# Designing a minibinder against methylated-DNA--[protein]-cysteine S-methyltransferase

The target is methylated-DNA--[protein]-cysteine S-methyltransferase from Companilactobacillus, or possibly one domain of it.

Target sequence: MFTRIYYHIYSFKDHKYVVGATEKGLSFVGSRDQGLEEIRQFYSGAKLVDAEQMVNKYANQIGEYLEGERQEFTLKLDVSGTKFQESVWEQLKKIPYGKTNSYTEIAQAIGNPKAVRAVGSAIGKNPVLIVVPCHRVITKDQQLGNYRGGLAMKRELLTLEGAIDQ

Starting binder: MSRRRRRRFALSEEMLDNIRDMDDFAHVWGMAMNNLEHAEGEDAEERYRFYREGFRRFYRRHRDELDEEEREEFDELMESLAEVARERQ

Every structure and binding outcome here is a computed prediction, and none has been measured.

## Around the target's Asn146 and Pro113

Problem: Do D21F and D24S together reduce predicted binding to the target?

Solution: Yes, they reduce it greatly. In the starting binder, loop residue Asp21 sits near the like-charged Asp141 of the target, while Asp24 in helix 2 lies against the target's Gly145 and hydrogen-bonds to Asn146. Phenylalanine removes the like charge but adds bulk, and serine shortens the reach of position 24. The variant cannot be placed reliably on the target, and neither mutation can be singled out. The start remains the running best.

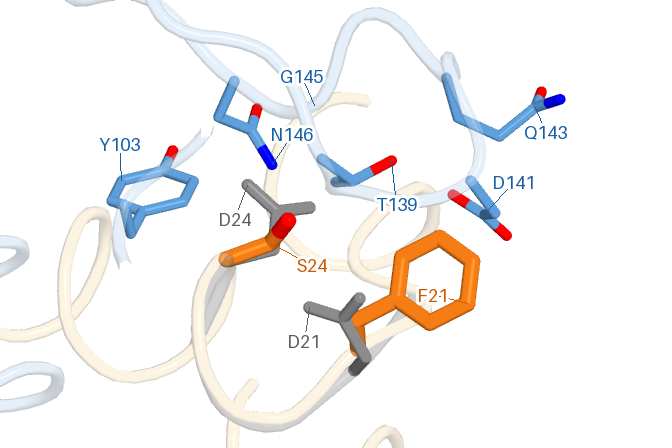
D21F and D24S, laid onto the earlier pose near the target's Asp141, Gly145 and Asn146, with old side chains gray, new ones orange and target residues blue. The close-ups each come from a single predicted structure, whose polar contacts are dashed; the text follows the consensus of the predictions, so the two can differ.

Problem: Can I order E76Y without worrying about losing predicted binding?

Solution: No, binding is expected to drop. The binder's Glu76, in helix 4, has no lasting contact with the target. Tyrosine hydrogen-bonds to the backbone of the target's Gly111 and rests against Asn112, Pro113 and Lys114, but the binder adopts a different pose. The new contacts may come at the expense of a better overall fit, and the mutation is dropped.

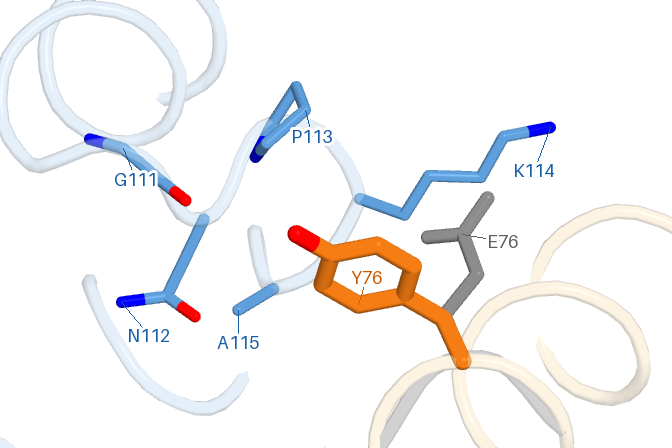
E76Y beside the target's Gly111 to Ala115, with the old binder laid onto the new pose.

Problem: Could I trouble you to assess whether M15D makes this a better or a worse binder?

Solution: A worse binder, by prediction. The binder's Met15, in helix 1, hydrogen-bonds through its backbone to the target's Asn146, and aspartate keeps that bond. The contacts therefore do not explain the loss, though a short, charged side chain may be costly to shield from water here. Methionine stays.

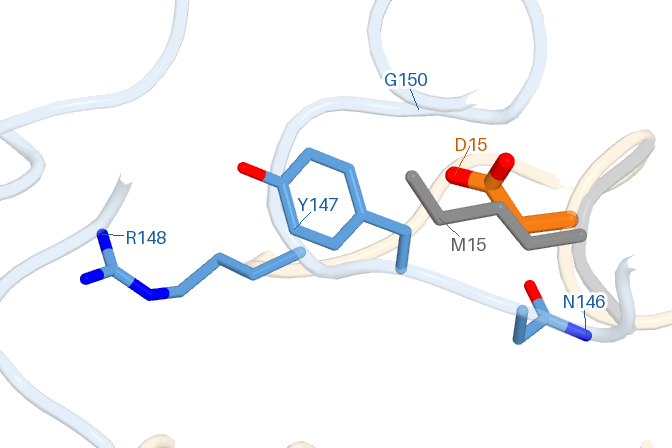
M15D beside the target's Asn146, Tyr147, Arg148 and Gly150.

## The target's Gln41 helix

Problem: In which direction does A10L push predicted binding?

Solution: Upward. Ala10, in a binder loop, only grazes the target's Gln41. Leucine reaches both Glu38 and Gln41, and the binder's His38 gains contact with the target's Phe42. The larger nonpolar side chain probably fills space along the carbon stems of these polar residues. A10L joins the running best.

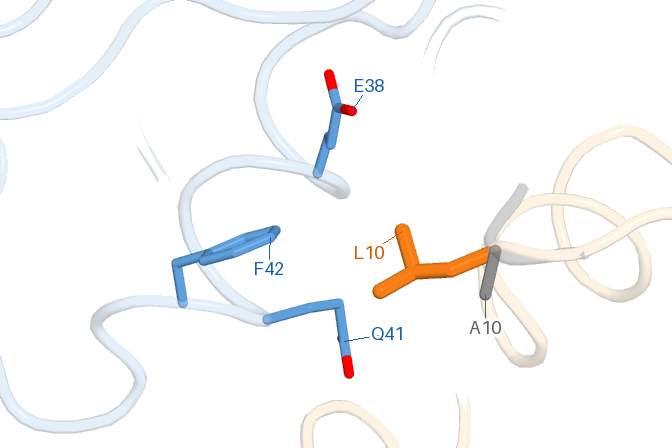
A10L beside the target's Glu38, Gln41 and Phe42.

## The face around the target's Arg117 and Tyr103

Problem: Statement: M22F with V28H would impair predicted recognition of the target. True?

Solution: True, modelled recognition is badly impaired. In the binder's helix 2, Met22 lies against the target's Arg117 and Val28 against its Asn146. Both become rigid rings, which may crowd the helix face, but the variant has no dependable pose in which to check this or to separate the mutations. Neither is kept.

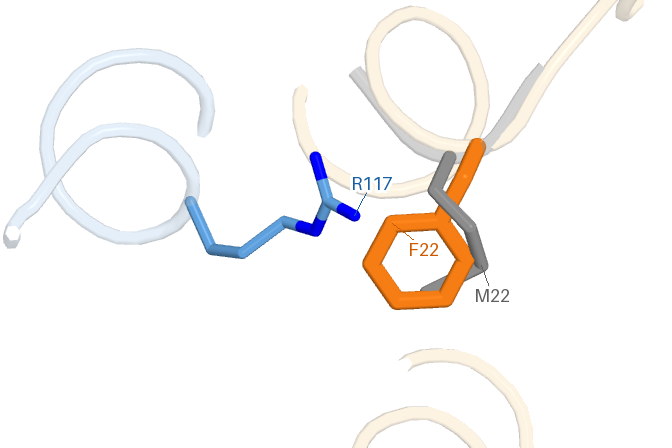
M22F near the target's Arg117, with the variant laid onto the earlier pose.

Problem: Does D23F reduce predicted binding?

Solution: Yes, it reduces it sharply. The binder's Asp23, in helix 2, touches the target's Tyr103 and forms a salt bridge with Arg117. Phenylalanine contacts Tyr103, Thr104 and Val116 but gives up the bridge. The binder's Leu10, Asp24 and Met33 also lose contacts, although His27 gains one. Added nonpolar packing apparently cannot replace the charge pair, so aspartate stays.

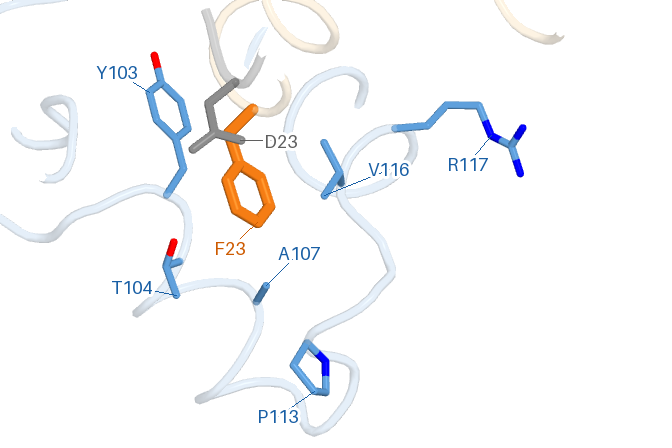
D23F among the target's Tyr103, Thr104, Val116 and Arg117.

Problem: Can I order H27G with N35Q without worrying about losing predicted binding?

Solution: No, binding is expected to fall a long way. In the binder's helix 2, His27 hydrogen-bonds to the target's Tyr103 and nestles against Gly120 and Ile123, while Asn35 hydrogen-bonds to the target's Gln41. Glycine removes the ring and tends to loosen helices, and glutamine moves the amide farther out. Either could explain why no reliable pose emerges. The running best is unchanged.

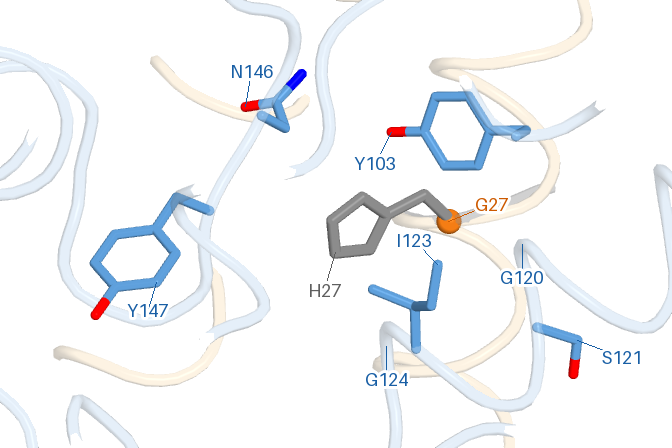
H27G near the target's Tyr103, Gly120 and Ile123, with the variant laid onto the earlier pose.

Problem: Could I trouble you to assess whether M31Q with R47Y makes a better or a worse binder?

Solution: A much worse binder, in the prediction. The binder's Met31, in helix 2, fits against the target's Gly124, Tyr147 and Arg148, and Arg47 in helix 3 hydrogen-bonds to the target's Gln41. A polar amide may be a poor substitute in methionine's niche, but the variant's placement is uncertain and the tyrosine could contribute too. Both mutations are discarded.

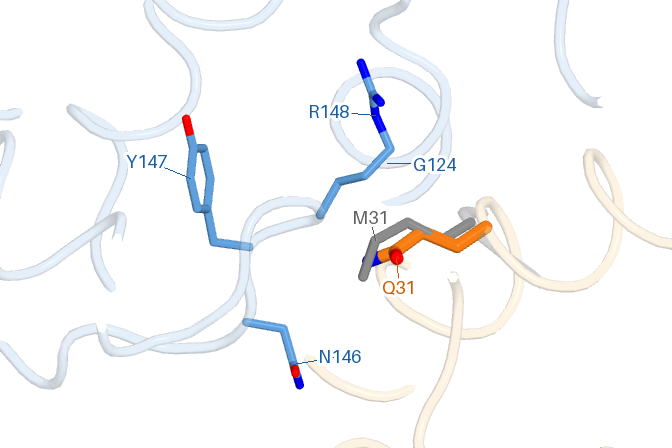
M31Q near the target's Gly124, Tyr147 and Arg148.

Problem: In which direction do M22I and E73H push predicted binding?

Solution: Steeply downward. The binder's position 22 still touches the target's Arg117 as isoleucine. Glu73, in the binder's helix 4, forms a salt bridge with that arginine, whereas histidine merely rests against it. Losing the charge pair is a plausible cause, though the branched isoleucine may share the blame. This step is not carried forward.

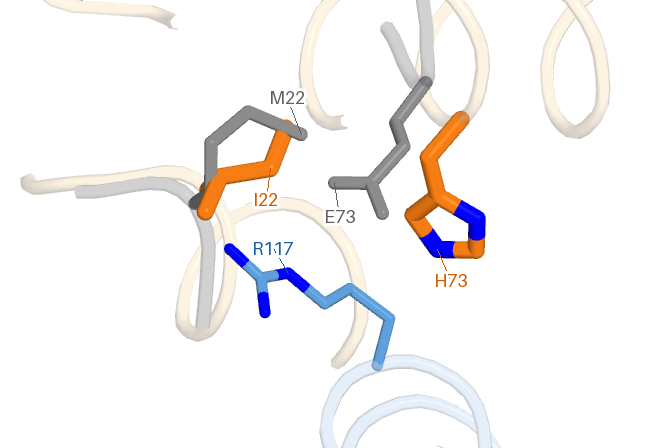
M22I and E73H around the target's Arg117.

## The target's Leu144 to Leu151 stretch and its neighbors

Problem: Statement: M15Q with L77Y would impair predicted recognition of the target. True?

Solution: Not true; recognition is expected to improve. In the running best, the binder's Met15 only brushes the target loop. Gln15 makes a backbone hydrogen bond to the target's Asn146 and also bonds to the backbone of Tyr147 and Arg148, which suits a long, neutral amide. In the binder's helix 4, Leu77 has no persistent contact, but tyrosine lies against the target's Arg117.

The binder's Ala26 also gains a backbone bond to the target's Ser121, and Leu10 trades the target's Glu38 for Phe42 and Arg148. The mutations share the credit, and both enter the running best.

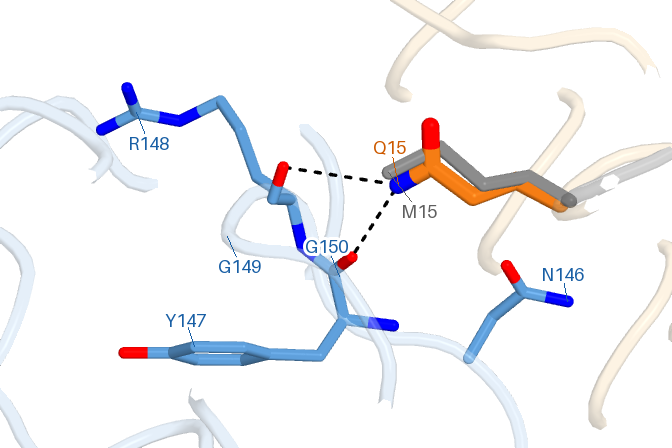
M15Q beside the target's Asn146 to Gly150.

Problem: Do N18Y and R47Q reduce predicted binding?

Solution: No, they increase it. The binder's Asn18, in helix 1, skims the target's Gly145 and Asn146, whereas tyrosine covers Leu144, Gly145 and Leu151, a fitting patch for a broad ring. Glutamine at binder position 47 gives up arginine's hydrogen bond to the target's Gln41.

Elsewhere, the binder's Arg7 gains hydrogen bonds to the target's Ser31 and the backbone of Arg148 and Gly149. Leu10 loses the target's Phe42 and Arg148, and Gln15 its bond to Arg148. The tyrosine looks like the main gain, but no step isolates it. Both mutations are kept.

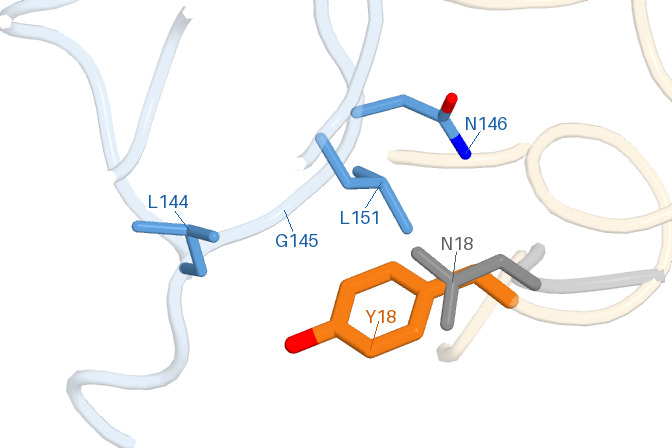
N18Y beside the target's Leu144, Gly145, Asn146 and Leu151.

Problem: Can I order R7N with Q15D without worrying about losing predicted binding?

Solution: No, a large drop is expected. The binder's loop residue Arg7 reaches the target's Ser31, Gln34, Arg148 and Gly149, and the shorter asparagine holds none of them. Asp15 keeps the backbone bond to the target's Asn146 but loses glutamine's contacts with Tyr147 and Gly150. The pose shifts, and the binder's Leu10 leaves the target's Glu37, Glu38 and Gln41. Lost reach may matter at both positions, and neither mutation is kept.

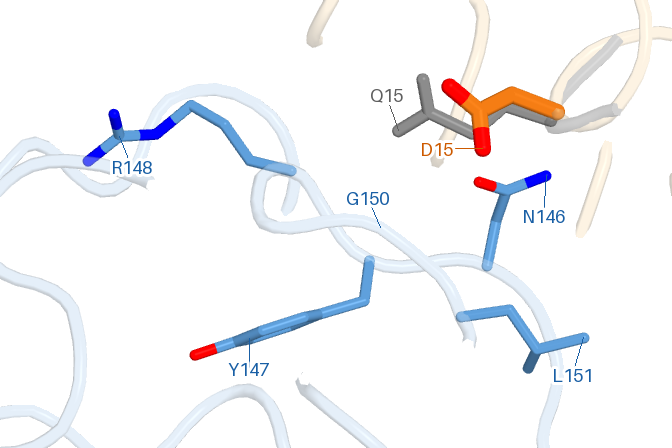
Q15D beside the target's Asn146, Tyr147, Arg148 and Gly150.

## From the target's Tyr103 across to Glu38

Problem: Could I trouble you to assess whether D24I makes a better or a worse binder?

Solution: Neither; predicted binding stays comparable. The binder's Asp24 hydrogen-bonds to the target's Tyr103 and the backbone of Asn146, while isoleucine instead sits against Thr139 and Gly145. The binder's Gln15, Tyr18 and His27 gain contacts with the target loop, and Arg7 loses several. These exchanges seem to cancel, suggesting that aspartate is not essential here, though the running best retains it.

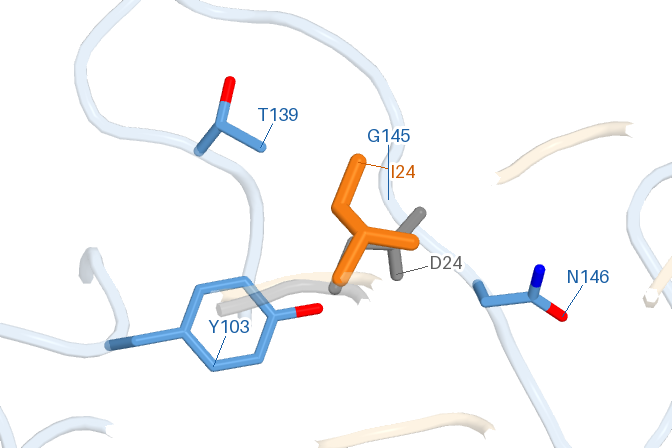
D24I among the target's Tyr103, Thr139, Gly145 and Asn146.

Problem: In which direction do R7N and H27F push predicted binding?

Solution: Far downward. The binder's Asn7 loses arginine's hydrogen bonds and only grazes the target's Gln34 and Glu37. Phe27 keeps histidine's neighbors and adds the target's Gly124, Asn146 and Tyr147, but cannot hydrogen-bond to Tyr103. The binder's Asp24 also loses its bond to that tyrosine, and Met31 and Asn34 lose packing. Polar contacts may outweigh the wider coverage, though the mutations cannot be separated. Both are dropped.

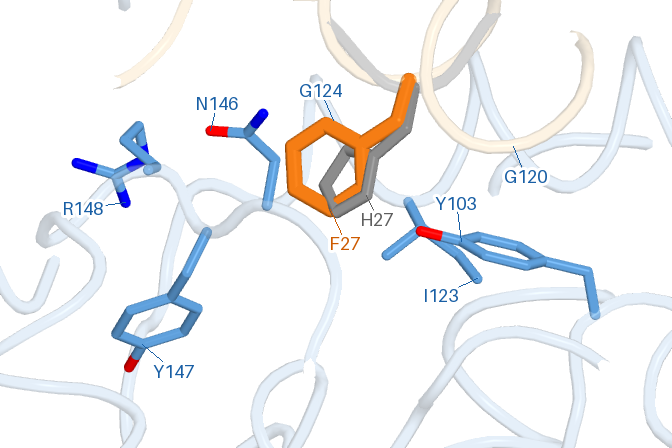
H27F among the target's Tyr103, Gly120, Ile123, Gly124, Asn146 and Tyr147.

Problem: Statement: L10M would impair predicted recognition of the target. True?

Solution: Not true; modelled recognition stays about level. The binder's Leu10 contacts the target's Glu37, Glu38 and Gln41, and methionine keeps the glutamates. The binder's Asn34 gains a bond to the backbone of the target's Gln41, while Arg7 loses its bond to Gly149. Either sizeable nonpolar side chain seems to serve, and leucine stays.

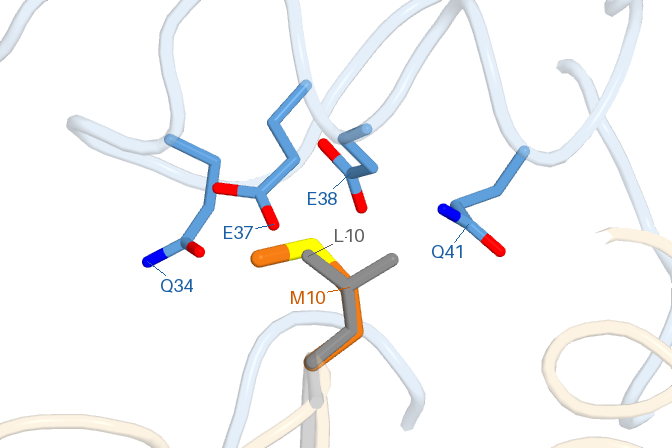
L10M near the target's Glu37, Glu38 and Gln41.

## What the target wants

The best design carries A10L, M15Q, N18Y, R47Q and L77Y. It is predicted to bind far better than the start, with a confidently modelled interface.

Its sequence: MSRRRRRRFLLSEEQLDYIRDMDDFAHVWGMAMNNLEHAEGEDAEEQYRFYREGFRRFYRRHRDELDEEEREEFDEYMESLAEVARERQ

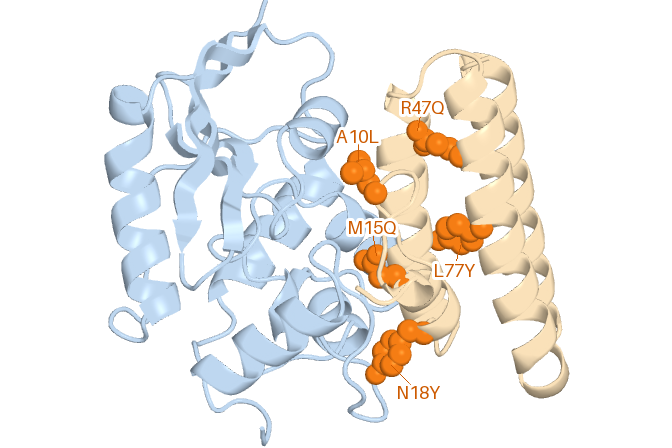
The whole complex, with the target pale blue, the binder pale orange and side chains that differ from the start as orange spheres.

The predictions favor acidic partners around the target's Arg117, most clearly the binder's Asp23 and probably Glu73, with Glu70 forming another salt bridge and Met22 and Tyr77 packed alongside. Along the binder's helix 2, they favor keeping His27, a ring that can hydrogen-bond to the target's Tyr103, and nonpolar Val28 and Met31, although these are only ever changed in paired mutations.

Near the target's Leu144 to Leu151 stretch, the favored binder offers long hydrogen-bond donors at positions 7 and 15 and an aromatic ring at 18, again on evidence from pairs. Position 10 suits leucine or methionine, and position 24 accepts aspartate or isoleucine.

The predictions disfavor aspartate at binder position 15, phenylalanine at 23 and tyrosine at 76. More generally, they caution against extra packing that costs a salt bridge or displaces the pose.